The target is the Photosynthesis system II assembly factor Ycf48/Hcf136-like domain-containing protein from Ignavibacteriales bacterium, and the binder is a 77-residue minibinder.

Target sequence: MLNPAQPWTSTYYASVFSPTGDSVVSVGGFGLIQSRLGANATPTAHTTLTKPGTWYDIWSSAPDEVVIAVGAPTVGGVQDQVARSTNGGATWALIPMPAYSTATFWSIDMVSATNGFISGTNSAIYKTTNAGASWDSVAATGLPTGATFRKIDFVDANVGWVFASAPSTLANFIYKTTDGGATWTAQSHGISAASAGQVYGASMLDANKGMLVTWDPMPYSTIDGGTTWRRDTTIDNFSGFL

Starting binder sequence: SLLMEELEEFEEEFKKKLKEAKKKGKKGRKKIKEELMAELPRWRQTLLKFKKKNKKLFEEGWKILKKLRVAFDKEFN

This is the structural model for those sequences.
Amino acid sequence: MLNPAQPWTSTYYASVFSPTGDSVVSVGGFGLIQSRLGANATPTAHTTLTKPGTWYDIWSSAPDEVVIAVGAPTVGGVQDQVARSTNGGATWALIPMPAYSTATFWSIDMVSATNGFISGTNSAIYKTTNAGASWDSVAATGLPTGATFRKIDFVDANVGWVFASAPSTLANFIYKTTDGGATWTAQSHGISAASAGQVYGASMLDANKGMLVTWDPMPYSTIDGGTTWRRDTTIDNFSGFL
Amino acid sequence: SLLMEELEEFEEEFKKKLKEAKKKGKKGRKKIKEELMAELPRWRQTLLKFKKKNKKLFEEGWKILKKLRVAFDKEFN
């Protein structure tokens, strides 16, 4: 994947690879879902499934049988934010979201082959228990209204985090659950609003260690499950997340 | 593998951008820094999603990302 969000080369935003690394499914702007199923295969664009819009994240099972893409709804076509394949990305179907959702979905995180979460605009969090065949909204407390949850990351069915984008309008932008998304608690992080205004990425490596990249050139990290976050100032701290 | 080919191409472009940043004034360096700050997390997530599928190949790819992160920090921090 050649710089999928960079203005110089590509419209791709996320990719998943097969276990051998020889097949890839990539998603991006203009409703693009592209698969290359085999090291010598010609890429296939799946444009007839999707309408003008943007796919922001993708997940695949191991082995790569189930593939799920999430993104922005087409104007007037609010049931096209989720696409799912059950044959490794060879063919795709749209998955309707409940309650005529108009949210843009920024992040998908599957905690197992069957269970996972989607997060996005307007404080949206959705949960599946059937490998993405259907999704239900999560009735959550402790989260702000109108937030954009740019990343969602769970380490198991109960413990997870959401990271809000554009936090200049929010008092806190890192929230943790320990009950599967039913209740969320703001995390103390010490990150300035100016630095946190752009969330470029986040991931938890395990229940204790994680990394957050913002407008600050140094990433932030946690080693205590998000109770505190520190500006990562050394290569040794980065190595600790391998 | 296709994964390693794409990652090596990313490595080449990343290094090219770092070299370009050394030659730019303050505004141009900031623009390149912002571009690179968006790219590392995406590849990091791609590889982390891949880790459980093939640990050996993940470790090969992770070494590339670690090297690029060190180079980024030296240029901008």

All structures here are computed, and no binding was measured: every effect described is a model's prediction.

### Step 1: Phe50Tyr + Trp62Arg

The first template was the starting binder, and two mutations were made in it: Phe50Tyr in helix 2 and Trp62Arg in helix 3. The double mutant was a far poorer predicted binder, so the template stayed as it was. Phe50 had packed against the target's Phe17, Pro19 and Gly21. Tyr50 kept those contacts and added hydrogen bonds to the backbone of Ser18, Pro19 and Gly21, while Arg62 still lay against the target's Leu242, as Trp62 had. The pose shifted, and binder Leu2 lost its backbone hydrogen bond to Asp22. These contacts do not explain so large a drop, nor do they show which mutation was responsible.

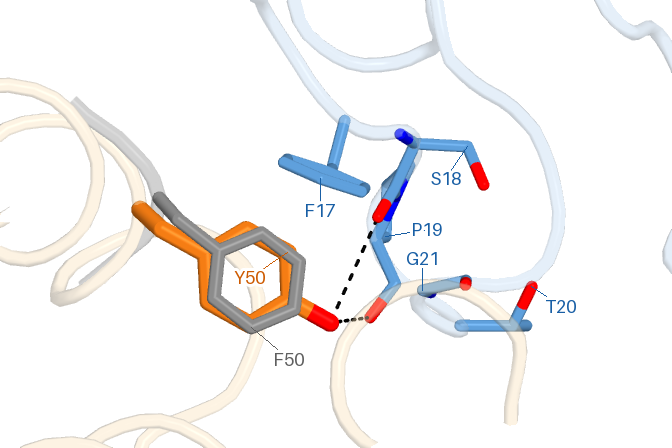
Close-up of Phe50Tyr, with the old side chain in gray, the new one in orange and target residues Phe17 to Gly21 in blue. Here and below, any dashes link polar atoms that lie close in one sampled model; a bond that most other predictions lack is treated as absent in the text.

### Step 2: Arg42Pro + Gln45Lys

Both mutations fell in helix 2 of the same template. The modelled interaction got weaker, and the pair was dropped. Arg42 had only grazed the target's Tyr12 and Tyr13, and Pro42 made no lasting contact. The side chain of Gln45 had hydrogen-bonded to the backbone of Ala202; Lys45 reached the backbone of Tyr13 instead. Proline fits poorly inside a helix, which may have contributed to the loss, but the two changes were not tested apart.

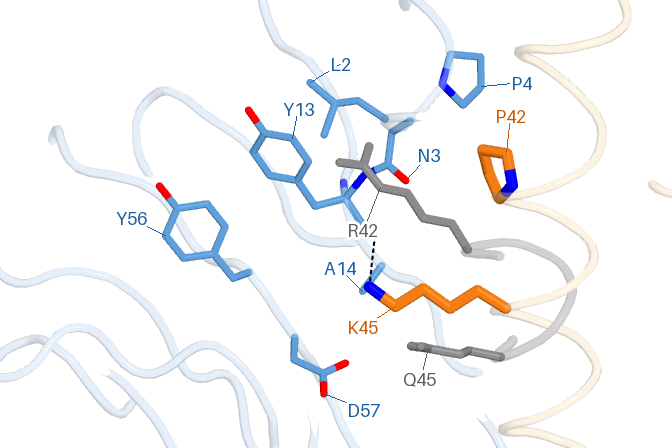
Close-up of Gln45Lys and Arg42Pro beside target residues Asn3, Pro4, Tyr13 and Asp57.

### Step 3: Leu2Met + Arg44His + Arg69Leu

This triple mutant touched all three helices, and it underperformed the template in silico, so it was not carried forward. Met2 kept the backbone-to-backbone hydrogen bond with the target's Gly21 and its packing near Val24 and Arg36, but the backbone bond to Asp22 was gone. Arg44 had hydrogen-bonded to Ser203 and packed against Met211; His44 merely brushed Ser203. Arg69 had formed a salt bridge with Asp232, and Leu69 held no steady contact. A likely reason for the poorer result is the loss of arginine's charge and reach at positions 44 and 69, though the share of each mutation is unknown.

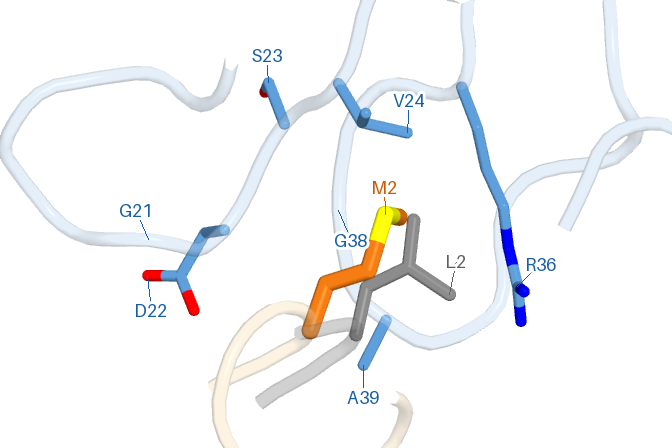
Close-up of Leu2Met beside target residues Gly21, Asp22, Val24 and Arg36.

### Step 4: Leu2Gln + Leu3Arg + Arg44Lys

Here two neighboring leucines at the start of helix 1 became polar or charged, together with a conservative change in helix 2. Binding was predicted to diminish greatly, and the template was kept. In the template, Leu2 packed against the target's Asp22, Val24 and Arg36, Leu3 packed against Phe17 and Gly21, and both made backbone hydrogen bonds with Gly21. The model found no settled placement for the mutant, so its new contacts cannot be read. Putting polar groups where nonpolar side chains had packed is a plausible cause, but Arg44Lys may also have contributed.

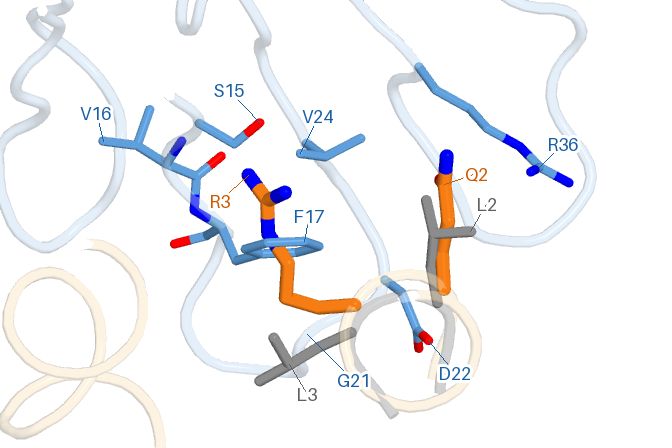
Close-up of Leu2Gln and Leu3Arg, with the variant laid onto the earlier design's pose, beside target residues Phe17, Gly21, Asp22 and Arg36.

### Step 5: Glu34Lys + Lys53Phe

Both mutations lay in helix 2, one near each end. The result was a far poorer predicted binder, and neither mutation was retained. Lys53 had been one of the busiest residues in the template: it formed a salt bridge with the target's Asp64, hydrogen bonds to Ser60 and to the backbone of Phe17, and packing against Pro19 and Ala62. Phe53 kept only packing, against Pro19 and Ser61. Lys34 gained a contact with Pro217 where Glu34 had none. The probable cost was at position 53, since phenylalanine has no charge to pair with Asp64.

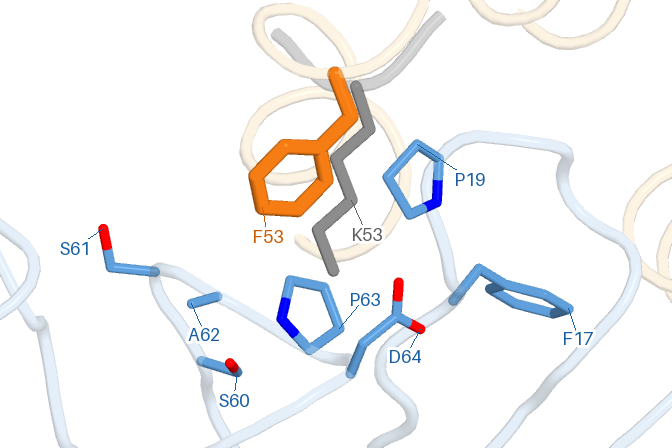
Close-up of Lys53Phe beside target residues Phe17, Pro19, Ser60 and Asp64.

### Step 6: Phe10Met + Met37Tyr

One mutation was in helix 1 and the other in helix 2. Predicted binding stayed about the same, and the template was not replaced. Residue 10 touched nothing on the target before or after. Met37 had packed against the target's Trp215 and Pro217; Tyr37 kept both, added Tyr200 and Val213, and hydrogen-bonded to the backbone of Thr214. Elsewhere, Glu13 lost its hydrogen bond to Trp8 and Val70 lost its packing against Ile235. Those losses may have offset the gains at position 37.

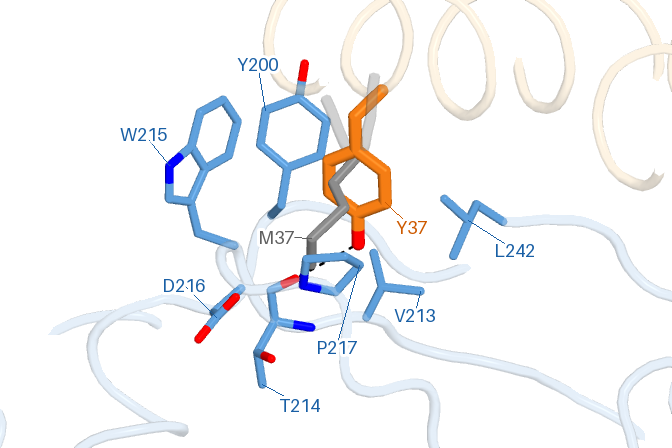
Close-up of Met37Tyr beside target residues Tyr200, Val213, Thr214, Trp215 and Pro217.

### Step 7: Glu13Gln + Glu34Asp + Lys53Thr

Position 53 was changed again, this time to a short polar residue, alongside two mild substitutions of glutamates. In silico, the mutant underperformed the template by a wide margin and was set aside. The model gave it no settled placement, so only the template's contacts can be discussed. Glu13 had hydrogen-bonded to the target's Trp8, Glu34 had touched nothing, and Lys53 had held Asp64 and Ser60. Threonine is uncharged and much shorter than lysine, so loss of the Asp64 salt bridge is a reasonable, unproven explanation.

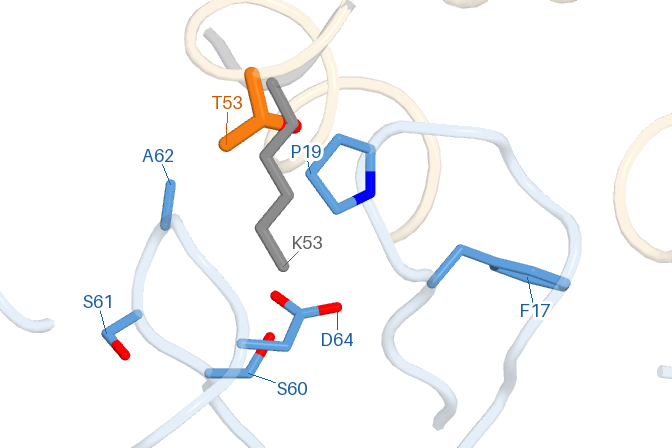
Close-up of Lys53Thr, with the variant laid onto the earlier design's pose, beside target residues Phe17, Ser60 and Asp64.

### Step 8: Lys30Ala + Glu34Ser + Lys53Glu

Three helix 2 positions were mutated, and at position 53 the charge was reversed. The modelled interaction became much weaker, leaving the template in place. Positions 30 and 34 had no steady contact with the target in either design. Glu53 kept only the packing against Pro19, losing the salt bridge and every hydrogen bond of Lys53. A negative side chain near the target's negative Asp64 should be unfavorable, which probably accounts for part of the drop. The pose also shifted, bringing a few new contacts from Pro41, Arg42 and Arg44.

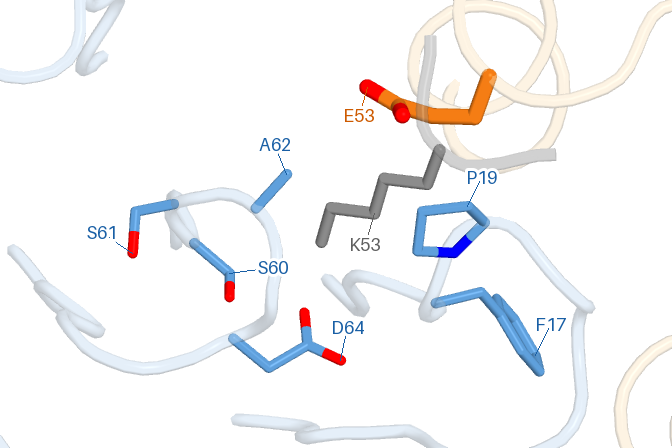
Close-up of Lys53Glu beside target residues Pro19, Ser60, Ser61 and Asp64.

### Step 9: Lys30Glu + Gln45Ala + Phe50Tyr

Phe50Tyr returned here with two other helix 2 mutations. Again the mutant was a far poorer predicted binder, and the template held. Its placement was unsettled, so no new contacts can be trusted. Lys30 had touched nothing, while Gln45 had hydrogen-bonded to the backbone of the target's Ala202, a bond that alanine's side chain cannot make. That loss may have mattered, but the effect of Phe50Tyr cannot be separated from it.

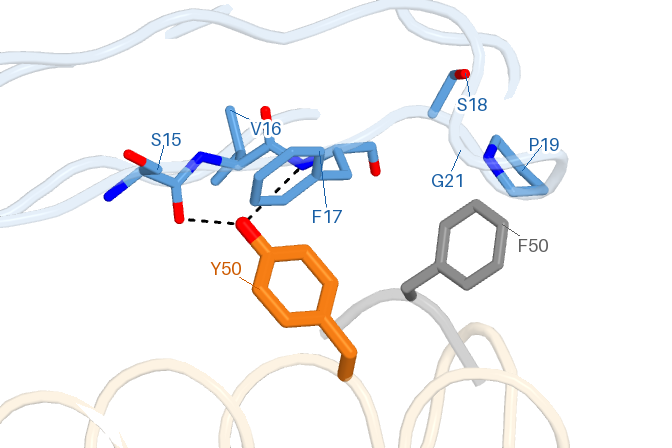
Close-up of Phe50Tyr beside target residues Phe17, Ser18, Pro19 and Gly21.

### Step 10: Lys30Met + Glu39Gln + Phe72Val

These mutations fell at positions with little or no contact in the template. Predicted binding was essentially unchanged, and the template remained. Met30 touched nothing, Gln39 gained packing against the target's Trp8, and Val72 lost the faint contact Phe72 had made with Pro217. Arg69 gained Leu242, whereas Val70 lost Ile235 and Glu13 lost its hydrogen bond to Trp8. The small result fits the small role of these side chains.

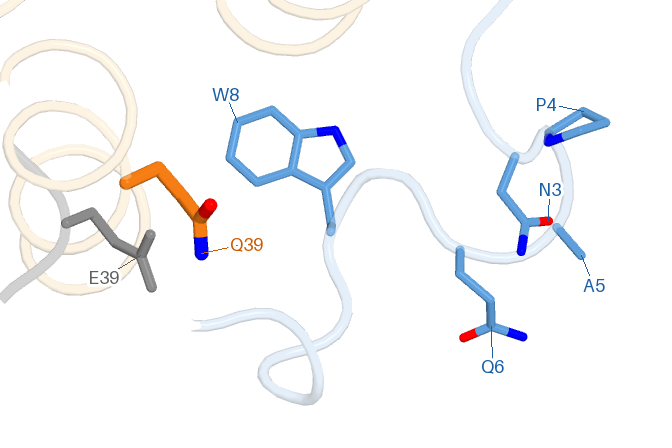
Close-up of Glu39Gln beside target residues Asn3, Pro4, Gln6 and Trp8.

### Step 11: Pro41Glu + Lys51Arg

Both mutations were in helix 2. The pair was a better predicted binder and became the new template. Pro41 had packed against the target's Tyr200 and Val213; Glu41 kept both and added Gly201. Arg51 made slight contact with Leu205, where Lys51 had made none. The hydrogen bond from Glu13 to Trp8 disappeared. Removing a proline from within the helix may have helped, although Lys51Arg was never tested alone.

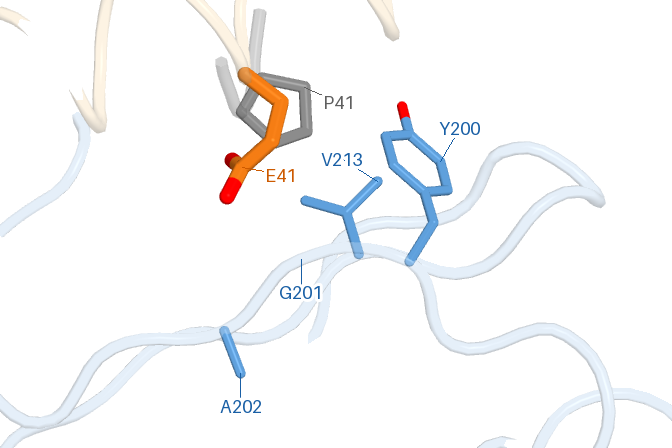
Close-up of Pro41Glu beside target residues Tyr200, Gly201, Ala202 and Val213.

### Step 12: Arg42Ile + Phe50Thr + Asp73Ile

Two mutations in helix 2 and one in helix 3 were added to the new template. Together they were predicted to boost binding, and this design became the template in turn. Ile42 kept the packing against the target's Tyr13 but gave up Arg42's hydrogen bond to the backbone of Pro7. Thr50 was left with only a light touch on Phe17. Ile73, by contrast, packed against Met218, Ile235 and Phe238, where Asp73 had scarcely made contact. Placing a nonpolar side chain among those nonpolar ones is a likely source of the gain. The pose shifted as well, and Lys33 and Arg51 gained hydrogen bonds to the backbones of Trp215 and Leu205, so the credit stays shared.

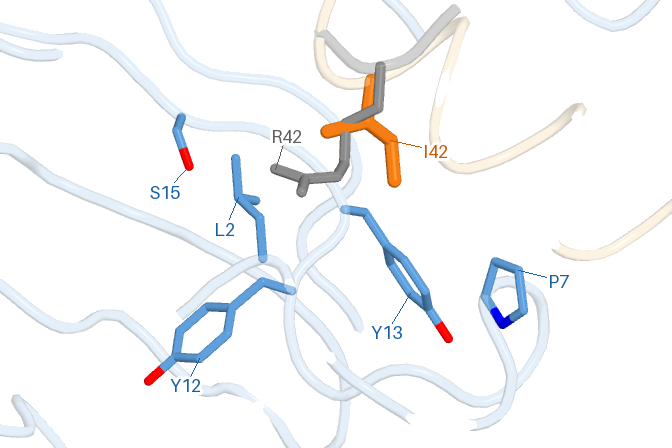
Close-up of Arg42Ile beside target residues Leu2, Pro7, Tyr12 and Tyr13.

### Step 13: Glu35Lys + Gln45Asn + Lys53Phe

Tried on the newer template, this triple mutant underperformed in silico and was rejected. Residue 35 touched nothing in either form. Asn45 only skimmed the target's Ala202 and Lys151, losing the hydrogen bond of the longer Gln45. Phe53 still packed against Pro19 and Ala62, but its salt bridge and hydrogen bonds were gone. As before, the missing positive charge opposite Asp64 is a likely factor, with Gln45Asn a possible second.

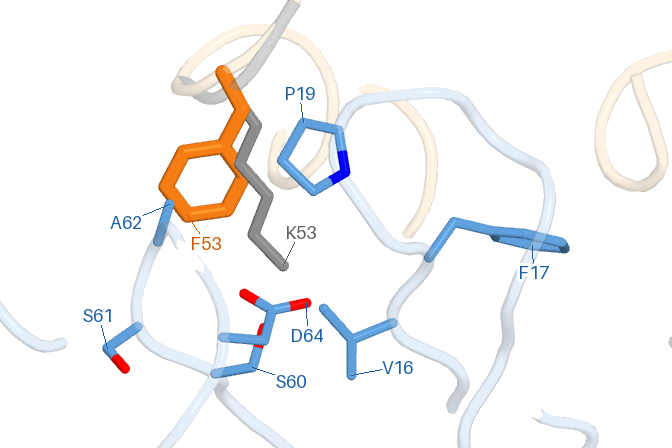
Close-up of Lys53Phe beside target residues Phe17, Pro19, Ser60, Ala62 and Asp64.

### Step 14: Leu3Ala + Glu39Phe + Phe72Gln

One mutation was made in each helix. The predicted strength hardly moved, and the template was kept. Ala3 preserved the packing against the target's Phe17 and Gly21 and the backbone-to-backbone hydrogen bond with Gly21. Phe39 packed against Pro7 and Trp8, and Gln72 exchanged packing against Pro217 for a hydrogen bond to its backbone. Lys33 lost its contacts with Trp215 and Pro217. Gains and losses appear to have roughly balanced.

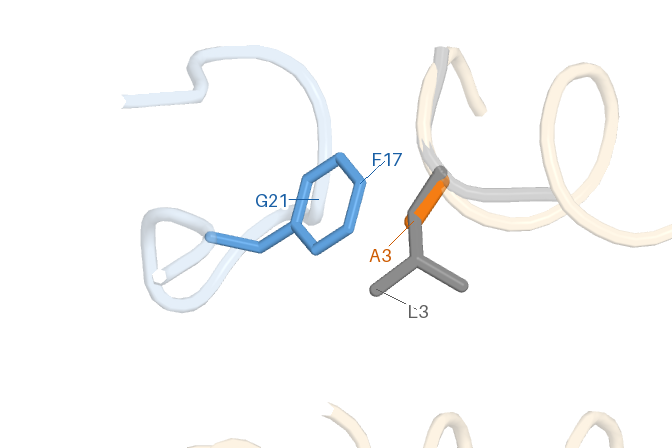
Close-up of Leu3Ala beside target residues Phe17 and Gly21.

### Step 15: Ser1Ala + Lys53Arg + Ile73Leu

All three substitutions were modest in size or character. The mutant was neither clearly better nor clearly poorer as a predicted binder, so the template stood. Ala1 still packed against the target's Gly21. Arg53 retained the salt bridge with Asp64 and the hydrogen bond to the backbone of Phe17, consistent with its keeping lysine's positive charge. Leu73 packed against Pro217 and Met218 but no longer reached Ile235 or Phe238.

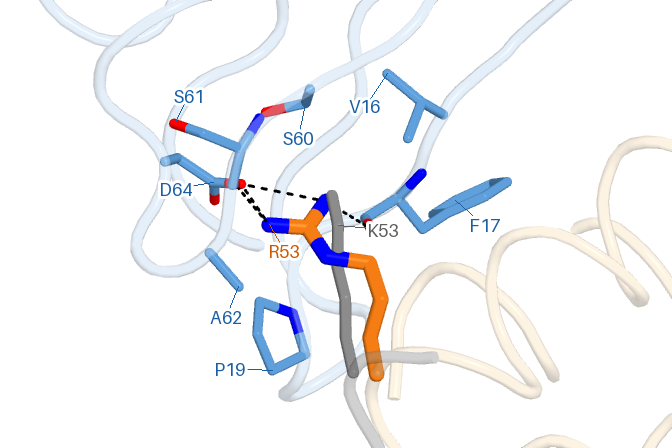
Close-up of Lys53Arg beside target residues Phe17, Pro19, Ser61 and Asp64.

### Step 16: Gln45Phe + Arg51Pro

The last pair again fell in helix 2. Binding was predicted to diminish sharply, and the template was left unchanged. Phe45 packed against the target's Gly201, Ala202 and Ser203 but lost Gln45's hydrogen bond to the backbone of Ala202. Pro51 lost Arg51's hydrogen bond to the backbone of Leu205 and touched nothing. A proline within the helix is a plausible cause, but the pair does not isolate it.

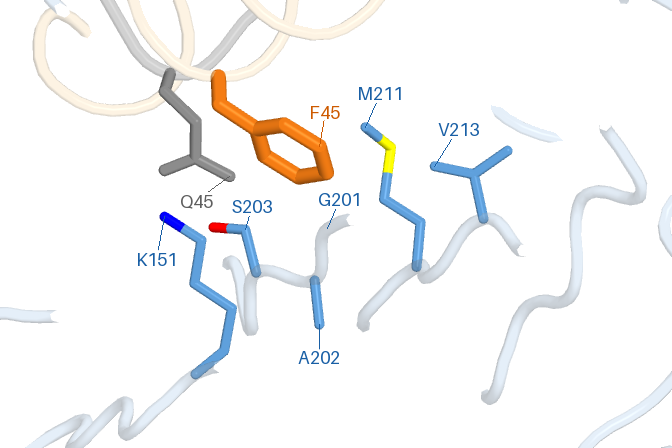
Close-up of Gln45Phe beside target residues Gly201, Ala202, Ser203 and Met211.

### The final design

The best design was therefore the template set in step 12, carrying Pro41Glu, Lys51Arg, Arg42Ile, Phe50Thr and Asp73Ile. It was a far better predicted binder than the starting design.

Final binder sequence: SLLMEELEEFEEEFKKKLKEAKKKGKKGRKKIKEELMAELEIWRQTLLKTRKKNKKLFEEGWKILKKLRVAFIKEFN

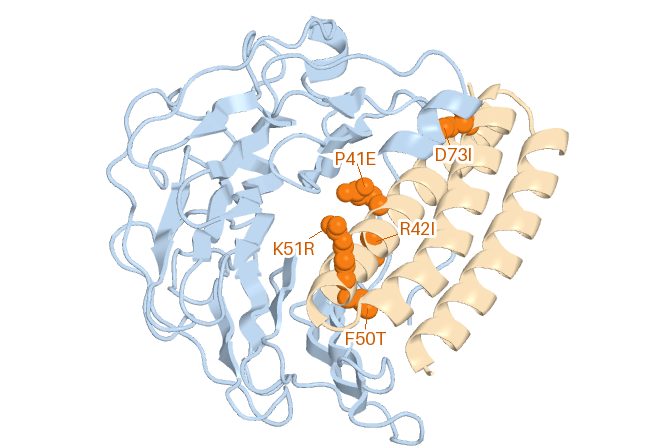
The whole final complex, with the target in pale blue, the binder in pale orange and the side chains that differ from the start as orange spheres.

### What this target wants from a binder

The predictions favor a positive side chain at binder position 53, facing the target's Asp64. Lysine served throughout and arginine was tolerated, while every design with phenylalanine, threonine or glutamate there was poorer, always alongside other mutations. At position 45, they favor glutamine, whose side chain bonds to the backbone of Ala202; designs with lysine, alanine, asparagine or phenylalanine all fell behind, again never as single changes.

At the start of helix 1, nonpolar residues at positions 2 and 3 suit the surface around Phe17 and Gly21. Alanine was acceptable at position 3, but the design with Gln2 and Arg3 did badly. Arginine at position 44, near Ser203 and Met211, is also worth keeping, though its replacements were never isolated. At position 73, isoleucine is favored beside Met218, Ile235 and Phe238, and leucine did about as well.

Prolines within helix 2 are best avoided: one left in an improved design, and two entered in poorer ones. Tyrosine at position 50 appeared only in much poorer designs, despite its added hydrogen bonds in one of them, so a longer list of contacts does not guarantee a better prediction. Positions 37, 39 and 72 look more permissive, and are reasonable places to vary once the main contacts are secure.